Student: What is the target here, and what are the two starting sequences?

Tutor: It is a phosphate ABC transporter substrate-binding protein from Glaciecola sp., a type of protein that captures phosphate for import into the cell. The binder is a nanobody. Both the structures and every binding effect discussed here are computer predictions, not laboratory measurements.

Student: Then these are the chains, each numbered straight through from its first residue.
Target: MGVLMHTRQNVLPKLTTAFALFVMFTGQLLLSSSVSAQNQLFIVVNSQSQLDLNKQQIRNVFMGSANNLGLEPVNLSTGDLCRTLFNLKVVGLTESRIQSYWAQMRFSGRMKPPKEVDTELEAIAFVSQNRNAIAYVSSVEALPETVKILFVVD
Starting nanobody: EVQLVESGGGLVQPGGSLRLSCAASGFTFGTVLAAWFRQAPGKEREGVSGILSSTGTTYYADSVKGRFTISSDNAKNTVYLQMNSLRPEDTAVYYCARFLLGGRSGSGRGDLDYWGKGTLVTVSS

The two are predicted to dock like this:
């Protein structure tokens, strides 16, 4: 970049090239500077839980393919930002694709989707009261002693 | 209260056609799979066809693909099953169902399934 911007032989093509690279570089900086680092995600379980799960196992629980673990997954409602983040970072699917997955599972008679609650506070309360519950939240500043962090997602 | 009422069953010759209807009354919220199941004598209930309310995506059992078509009329809250090229093995009681897949159920409990009473389809010469 610097050497080509320095050299003036065949000036118009080189200036055009340097301008294009500068615009693309400036555009990348603008996109980077608009990114917020507030997308934390915590997988929480009852403090009595003895399980140690990796991200793939957590995904399998929420998608109904790890029922032998005896866990009860709890989702936030559709449209919740924390749910959207969980779906993308842990499940690896959009909301629409997750709904299509559960439609197929219901059509084939296999299983029902996880229960839904409206708020992270309700999810924490459910986990606190149910030994087998697993949920996700965006904040852990005020977790009761009956709820612990199982896994931190980025 | 959600109620599902099937209609359009009856006796038809092999190769014939029937159109089943499932009218729903009451309100349901959220994403719903509207589906047809059937149960033949001595067999377990099996999925026949479904349609997802959020996308219009359709589902078919392999045994009916190309012969059966599911559709919906949201203004009438009604789902249809067009059954063509009927065979004796299509003889069954056909049930309409609605499964809530996402959205508000209130308490978060899993009682999200609603079933009709069924309509008999007999395919026989």
């Amino acid at each position: 970049m610097g050497v080509l911007m320095h050299t003036r032989q065949n000036v118009l093509p080189k200036l055009t090239t340097a301008f294009a690279l500068f615009v693309m570089f400036t555009g990348q900086l603008l996109l980077s500077s608009s990114v917020s680092a507030q997308n934390q995600l915590f997988i929480v379980v009852n403090s009595q839980s003895q399980l140690d799960l990796n991200k793939q196992q957590i995904r399998n629980v929420f998608m109904g393919s790890a029922n032998n673990l005896g866990l009860e997954p709890v989702n936030l409602s559709t449209g919740d930002l924390c749910r959207t983040l969980f779906n993308l970072k842990v499940v690896g699917l959009t909301e629409s694709r997750i709904q299509s997955y559960w439609a197929q599972m219901r059509f084939s008679g296999r299983m029902k989707p996880p229960k839904e609650v409206d708020t992270e506070l309700e999810a924490i309360a459910f986990v606190s009261q149910n030994r087998n519950a697993i949920a996700y939240v965006s904040s852990v500043e005020a977790l009761p002693e009956t709820v612990k962090i199982l896994f931190v997602v980025d | 209260e959600v109620q599902l009422v099937e209609s359009g069953g009856g006796l038809v010759q092999p190769g014939g056609s029937l159109r089943l209807s499932c009218a729903a009354s009451g309100f349901t919220f959220g994403t719903v799979l509207a589906a047809w199941f059937r149960q033949a004598p001595g067999k377990e209930r099996e999925g026949v066809s479904g349609i997802l309310s959020s996308t219009g995506t359709t589902y078919y059992a392999d045994s009916v693909k190309g012969r059966f078509t599911i559709s919906s009329d949201n203004a009438k809250n009604t789902v249809y099953l067009q059954m063509n090229s009927l065979r004796p093995e299509d003889t069954a009681v056909y049930y309409c169902a609605r499964f809530l897949l996402g959205g508000r159920s209130g308490s978060g409990r899993g009682d999200l399934d609603y079933w009709g009473k069924g309509t008999l389809v007999t395919v026989s010469s």
Where does the nanobody sit?

Tutor: On a target helix running from about S96 to F107, and on a nearby strand and loop, P113 to D118. The helix offers a greasy patch, W102, A103 and F107, beside polar Q99 and charged R106. The strand side carries K115, E116 and D118. In the starting model, binder residues L33 (CDR1), L52 and Y59 (CDR2) and L101 (CDR3) cover the greasy patch, while R104 and D113 in CDR3 form salt bridges with target D118 and R106.

Student: The first candidate combines L33W, G50->M, Y59->G and S107->D. What do those positions do beforehand?

Tutor: I'd write the first as L33->W. L33 packs against target A103 and F107, Y59 covers A103, Q104 and F107, G50 only grazes F107, and S107 has no lasting contact. The candidate is strongly disfavored by the calculation, so the parent stays. The model finds no dependable binding arrangement, so no new contacts can be read. Losing Y59's aromatic ring while adding bulk at 33 and 50 may upset the fit, but the four substitutions can't be separated.

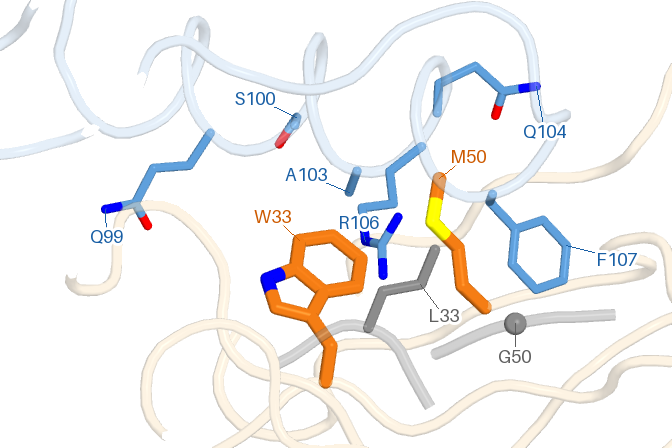
Close-up of L33->W and G50->M, old side chains gray and new ones orange, with target residues including A103, R106 and F107 in blue. Throughout, dashed lines are the polar contacts of just the one model drawn; the text counts only contacts that most of the models share.

Student: Next come F99->W and D113->Y, both in CDR3. Don't both old residues meet R106?

Tutor: They do: F99 packs on it and D113 makes a salt bridge with it. Predicted binding is much weaker, and the parent is kept. Again the model settles on no reliable pose. Tyrosine cannot replace aspartate's negative charge opposite R106, a likely part of the problem, though the larger ring at 99 may contribute.

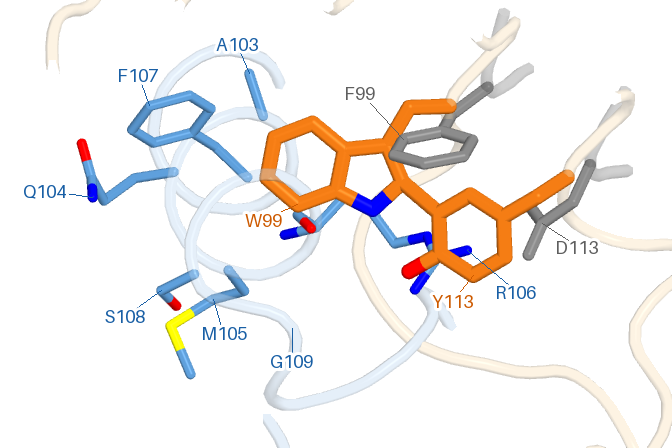
Close-up of F99->W and D113->Y, laid onto the earlier design's pose, with target residues including R106 and F107.

Student: What about F29->S and G30->S in CDR1 with G106->S and G110->A in CDR3?

Tutor: None of the four old residues has a steady contact with the target. The candidate is predicted to bind about as well as the parent, which remains in place. A110 now brushes K115, and G103 loses its backbone hydrogen bond to E116. Changes away from the main contacts probably have little to alter.

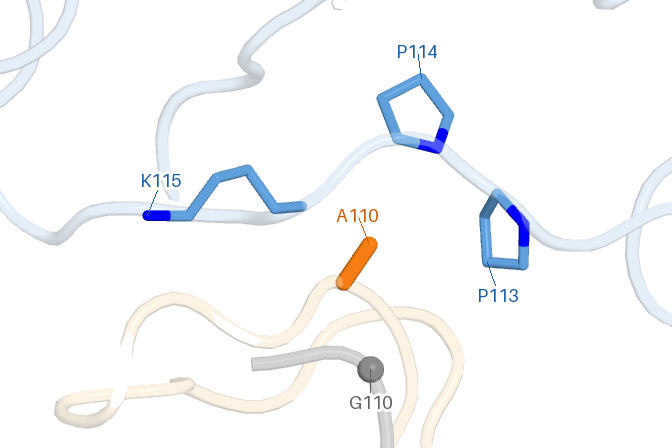
Close-up of G110->A with target residues P113, P114 and K115.

Student: Now L100->V and G102->Y, both in CDR3. Is there anything to lose?

Tutor: Little: L100 has no steady contact and G102 merely grazes E116. This candidate is predicted to bind better, and it becomes the parent. Y102 packs on R83, Q99, P113 and E116 and hydrogen-bonds to R83 and E95, while V100's backbone bonds to R106. A tyrosine offers both a ring and a hydroxyl where glycine has no side chain, which probably helps, but L100->V isn't tested alone.

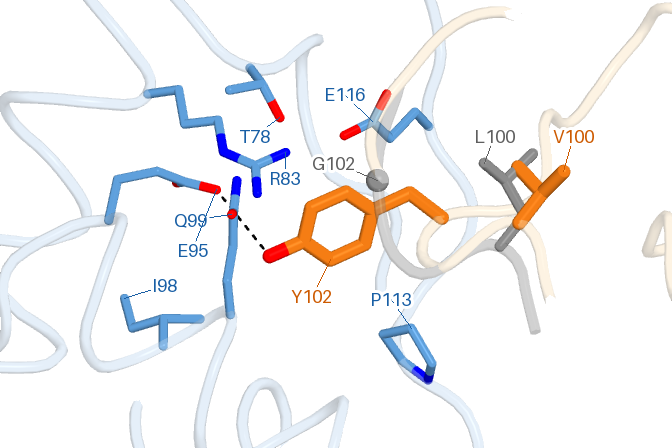
Close-up of G102->Y and L100->V with target residues including R83, E95, Q99, P113 and E116.

Student: On that new parent, Y59->D in CDR2 is paired with S105->R in CDR3. What is at stake?

Tutor: Y59 packs on A103, Q104 and F107 and hydrogen-bonds to the backbone of S100. S105 pairs backbone to backbone with E116. The calculation sees no real difference, so the parent stands. D59 keeps only F107, while R105 gains a salt bridge with E72 and packs on K115 and F126. The gains at 105 may offset the losses at 59.

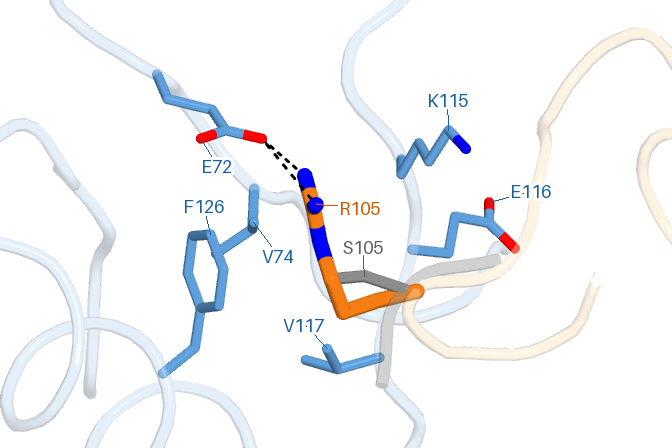
Close-up of S105->R with target residues including E72, K115, E116 and F126.

Student: Then L33->R and Y102->F. The second only removes a hydroxyl, doesn't it?

Tutor: Yes, from a tyrosine that hydrogen-bonds to R83 and E95. L33, meanwhile, sits on A103 and F107. Together the two are predicted to bind far more weakly, and the parent is unchanged. No trustworthy pose emerges. A charged arginine suits a greasy patch poorly, which may be the larger fault, but the pair doesn't prove it.

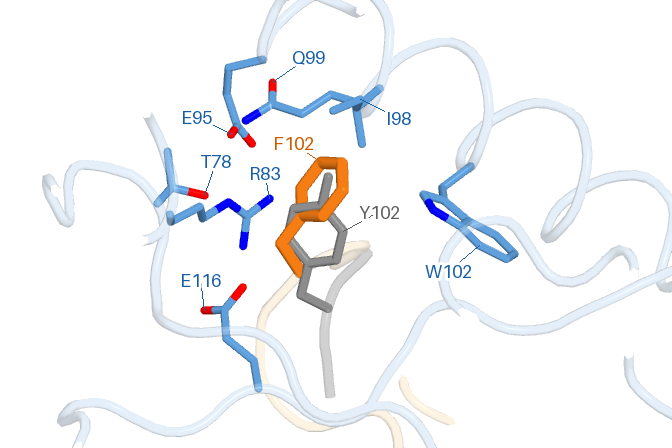
Close-up of Y102->F with target residues including R83, E95, Q99 and E116.

Student: How does S54->N in CDR2 fare, together with G110->A?

Tutor: S54 hydrogen-bonds to Q99, and G110 touches nothing steadily. Predicted binding is weaker, and the parent holds. N54 only grazes Q99, and A110 gains no lasting contact. G110->A sits in an earlier candidate that comes out level, so the lost hydrogen bond at 54 is the likelier cause, not a certain one.

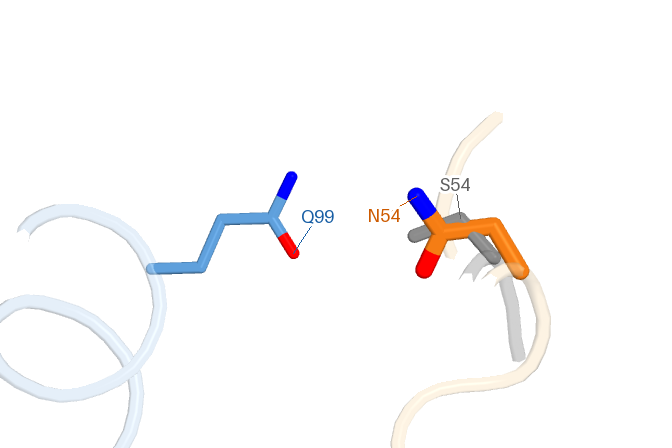
Close-up of S54->N beside target residue Q99, with the old binder laid onto the new pose.

Student: Next is R104->D with S105->K, neighbors in CDR3. Which target residues are near?

Tutor: R104 lies lightly against K115, E116 and D118, and S105 pairs with E116 through its backbone. The candidate is disfavored by a wide margin, so the parent carries on. Yet K105 gains salt bridges with E116 and D118 and a hydrogen bond to S77. Elsewhere, L52 loses its packing on Q99 and A103, and S54 its bond to Q99. An aspartate at 104 puts negative charge near the acids E116 and D118, a plausible cost.

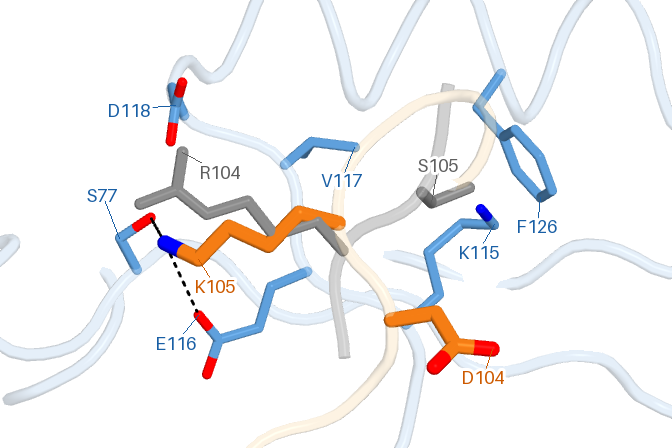
Close-up of R104->D and S105->K with target residues including S77, K115, E116 and D118.

Student: Y59->F comes with S105->V. Doesn't F59 give up a hydrogen bond?

Tutor: It does, the one to the backbone of S100, while S105 still has its backbone pairing with E116. Even so, the calculation favors this candidate strongly, and it is the new parent. F59 keeps its packing on A103, Q104 and F107. V105 keeps the backbone pairing and packs on V74, K115, V117 and F126. Greasy valine likely suits V74, V117 and F126 better than polar serine, though F59 may share the credit.

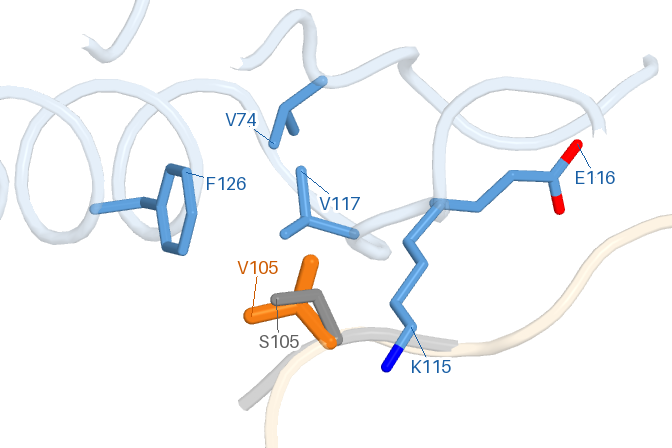
Close-up of S105->V with target residues V74, K115, E116, V117 and F126.

Student: What if both of those are undone, F59->Y and V105->S, along with F29->S and Y102->G?

Tutor: F59 and V105 have the packing just described, Y102 packs on T78, Q99, P113 and E116 and bonds to R83 and E95, and F29 is idle. Predicted binding is much weaker; the parent stays. The nanobody shifts on the target, G102 and S105 are left with only light touches, and R104 loses its bond to S77. Removing two large contact surfaces together is a reasonable explanation, but their shares are unknown.

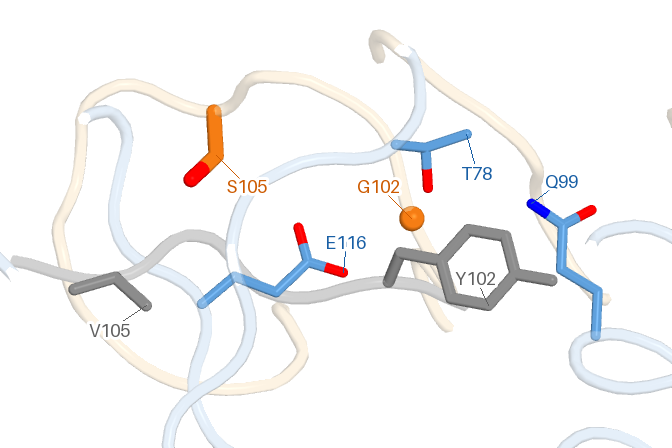
Close-up of Y102->G and V105->S with target residues T78, Q99 and E116, the old binder laid onto the new pose.

Student: The next candidate has T31->E, T55->V, L101->I and Y102->V. What do the first three touch?

Tutor: T31 grazes Q99, T55 packs on S96, and L101 packs on Q99, W102 and A103. Y102 has its usual broad contacts. This one is predicted to bind far worse, and the parent is retained. V55 still meets S96, but E31 meets nothing steadily, I101 loses Q99, and V102 keeps only P113 and E116. Valine cannot make tyrosine's side-chain hydrogen bonds, a likely factor among several.

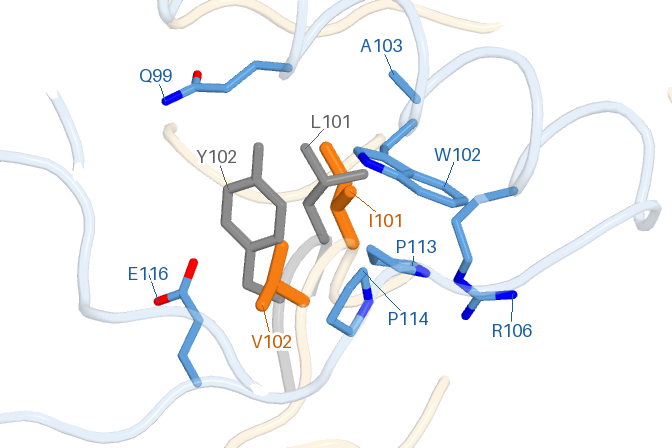
Close-up of L101->I and Y102->V with target residues including Q99, W102, A103, P113 and E116.

Student: And L33->F with G103->H?

Tutor: L33 now packs on A103, R106 and F107, and G103 pairs with E116 through its backbone. The pair is disfavored by the calculation, so the parent remains. H103 preserves the pairing, while F33 loses its packing on R106. That loss may matter, but the contacts don't fully explain the result.

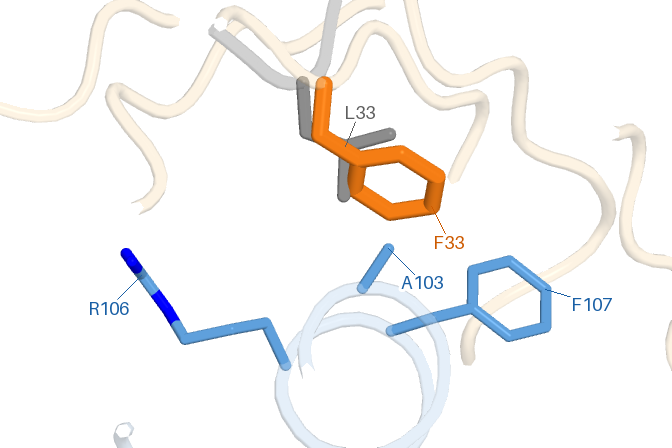
Close-up of L33->F with target residues A103, R106 and F107.

Student: Now G30->S, F99->L, G103->I and R104->Y. Doesn't R104 hold salt bridges?

Tutor: Yes, with E116 and D118, plus a hydrogen bond to S77. F99 packs on R106, G103 has its backbone pairing, and G30 is idle. The candidate is predicted to bind more tightly and becomes the parent. L99 still packs on R106. I103 adds packing on P113 and backbone bonding to P114. Y104 packs on E116, V117 and D118 and hydrogen-bonds to D118 and E122. The added packing probably outweighs the lost charge pairs, but no single substitution earns the credit.

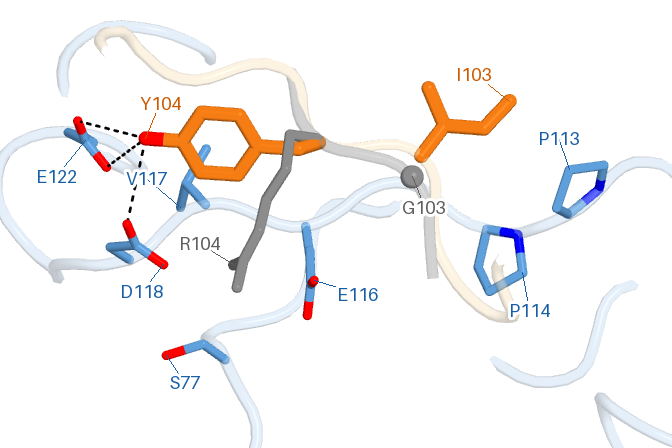
Close-up of G103->I and R104->Y with target residues including P113, P114, E116, D118 and E122.

Student: L33->F returns, this time with L101->K. Where does L101 sit?

Tutor: Against Q99, W102 and A103, with L33 beside it on A103, R106 and F107. Predicted binding is far weaker, and the parent is kept. The model gives no dependable pose. A charged lysine in place of leucine against W102 and A103 is a natural suspect, though F33 is there too.

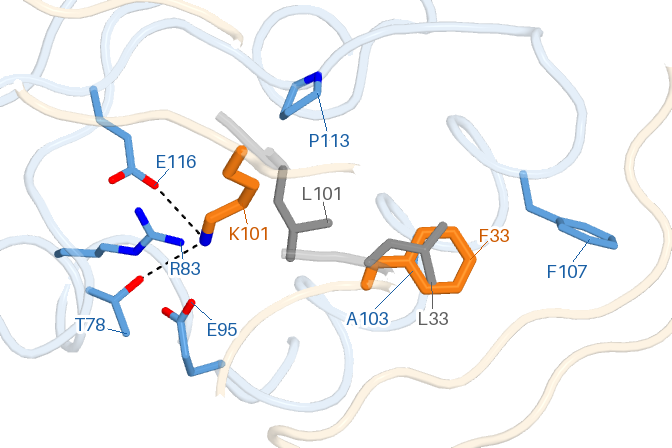
Close-up of L33->F and L101->K with target residues including R83, A103, F107 and E116.

Student: Can L33->F be judged more clearly with T57->E in CDR2?

Tutor: Somewhat. T57 only grazes S100. The candidate comes out level with the parent, which stays. F33 keeps all three of L33's contacts, and E57 hydrogen-bonds to S100. So phenylalanine at 33 appears tolerable here, which shifts suspicion in the previous candidate toward K101, unless E57 is compensating.

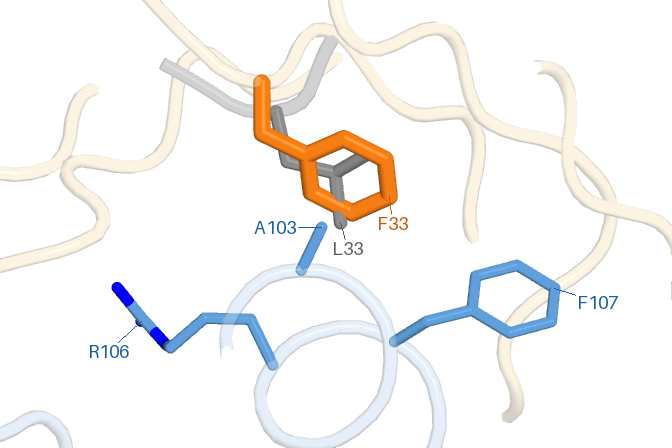
Close-up of L33->F with target residues A103, R106 and F107.

Student: What about F59->Y, I103->G, Y104->R and V105->S together?

Tutor: The old residues pack on the helix (F59), P113 (I103), E116, V117 and D118 (Y104), and K115 and F126 (V105). The calculation disfavors this candidate heavily, so the parent stands. Y59 regains its bond to the S100 backbone, but G103 no longer packs on P113, R104 only brushes K115, and S105 keeps just a hydrogen bond to E116's backbone. The loss of packing along CDR3 probably outweighs that one gain.

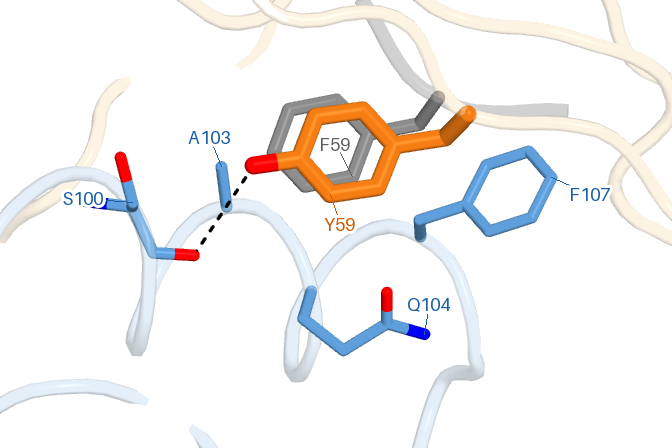
Close-up of F59->Y with target residues S100, A103, Q104 and F107.

Student: So which design is best overall?

Tutor: The parent that carries S30, F59, L99, V100, Y102, I103, Y104 and V105. It is predicted to bind far better than the starting nanobody, with a confidently modelled interface.
Best design: EVQLVESGGGLVQPGGSLRLSCAASGFTFSTVLAAWFRQAPGKEREGVSGILSSTGTTFYADSVKGRFTISSDNAKNTVYLQMNSLRPEDTAVYYCARLVLYIYVGSGRGDLDYWGKGTLVTVSS

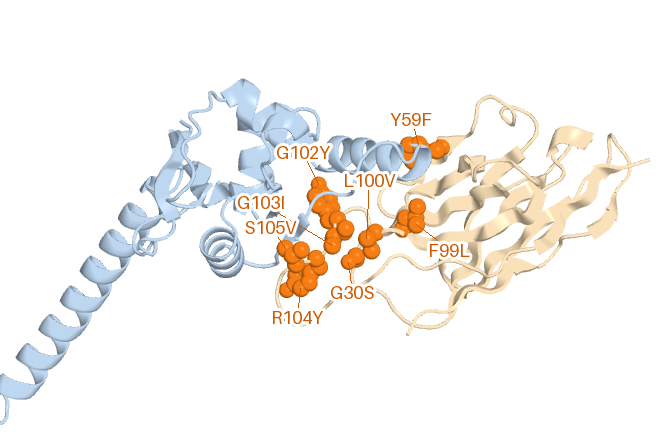
The whole final complex, target pale blue and binder pale orange, with the side chains that differ from the start as orange spheres.

Student: What does this target want from a binder?

Tutor: The predictions favor greasy side chains over the helix: leucine at 33 and 101, and an aromatic at 59, though D59 comes out level when R105 accompanies it. Phenylalanine at 33 gives mixed results. Leucine or phenylalanine at 99 can cover R106, and D113 can pair with its charge. A small hydrogen-bonding serine at 54 suits Q99. Along the strand side, they favor tyrosine at 102 and 104, which combine packing with hydrogen bonds, and isoleucine at 103 and valine at 105, which add packing beside the backbone pairing with E116. What to avoid, as far as grouped substitutions can show, is charge at 33 or 101, an acid at 104 near E116 and D118, and trimming 102 to glycine or valine.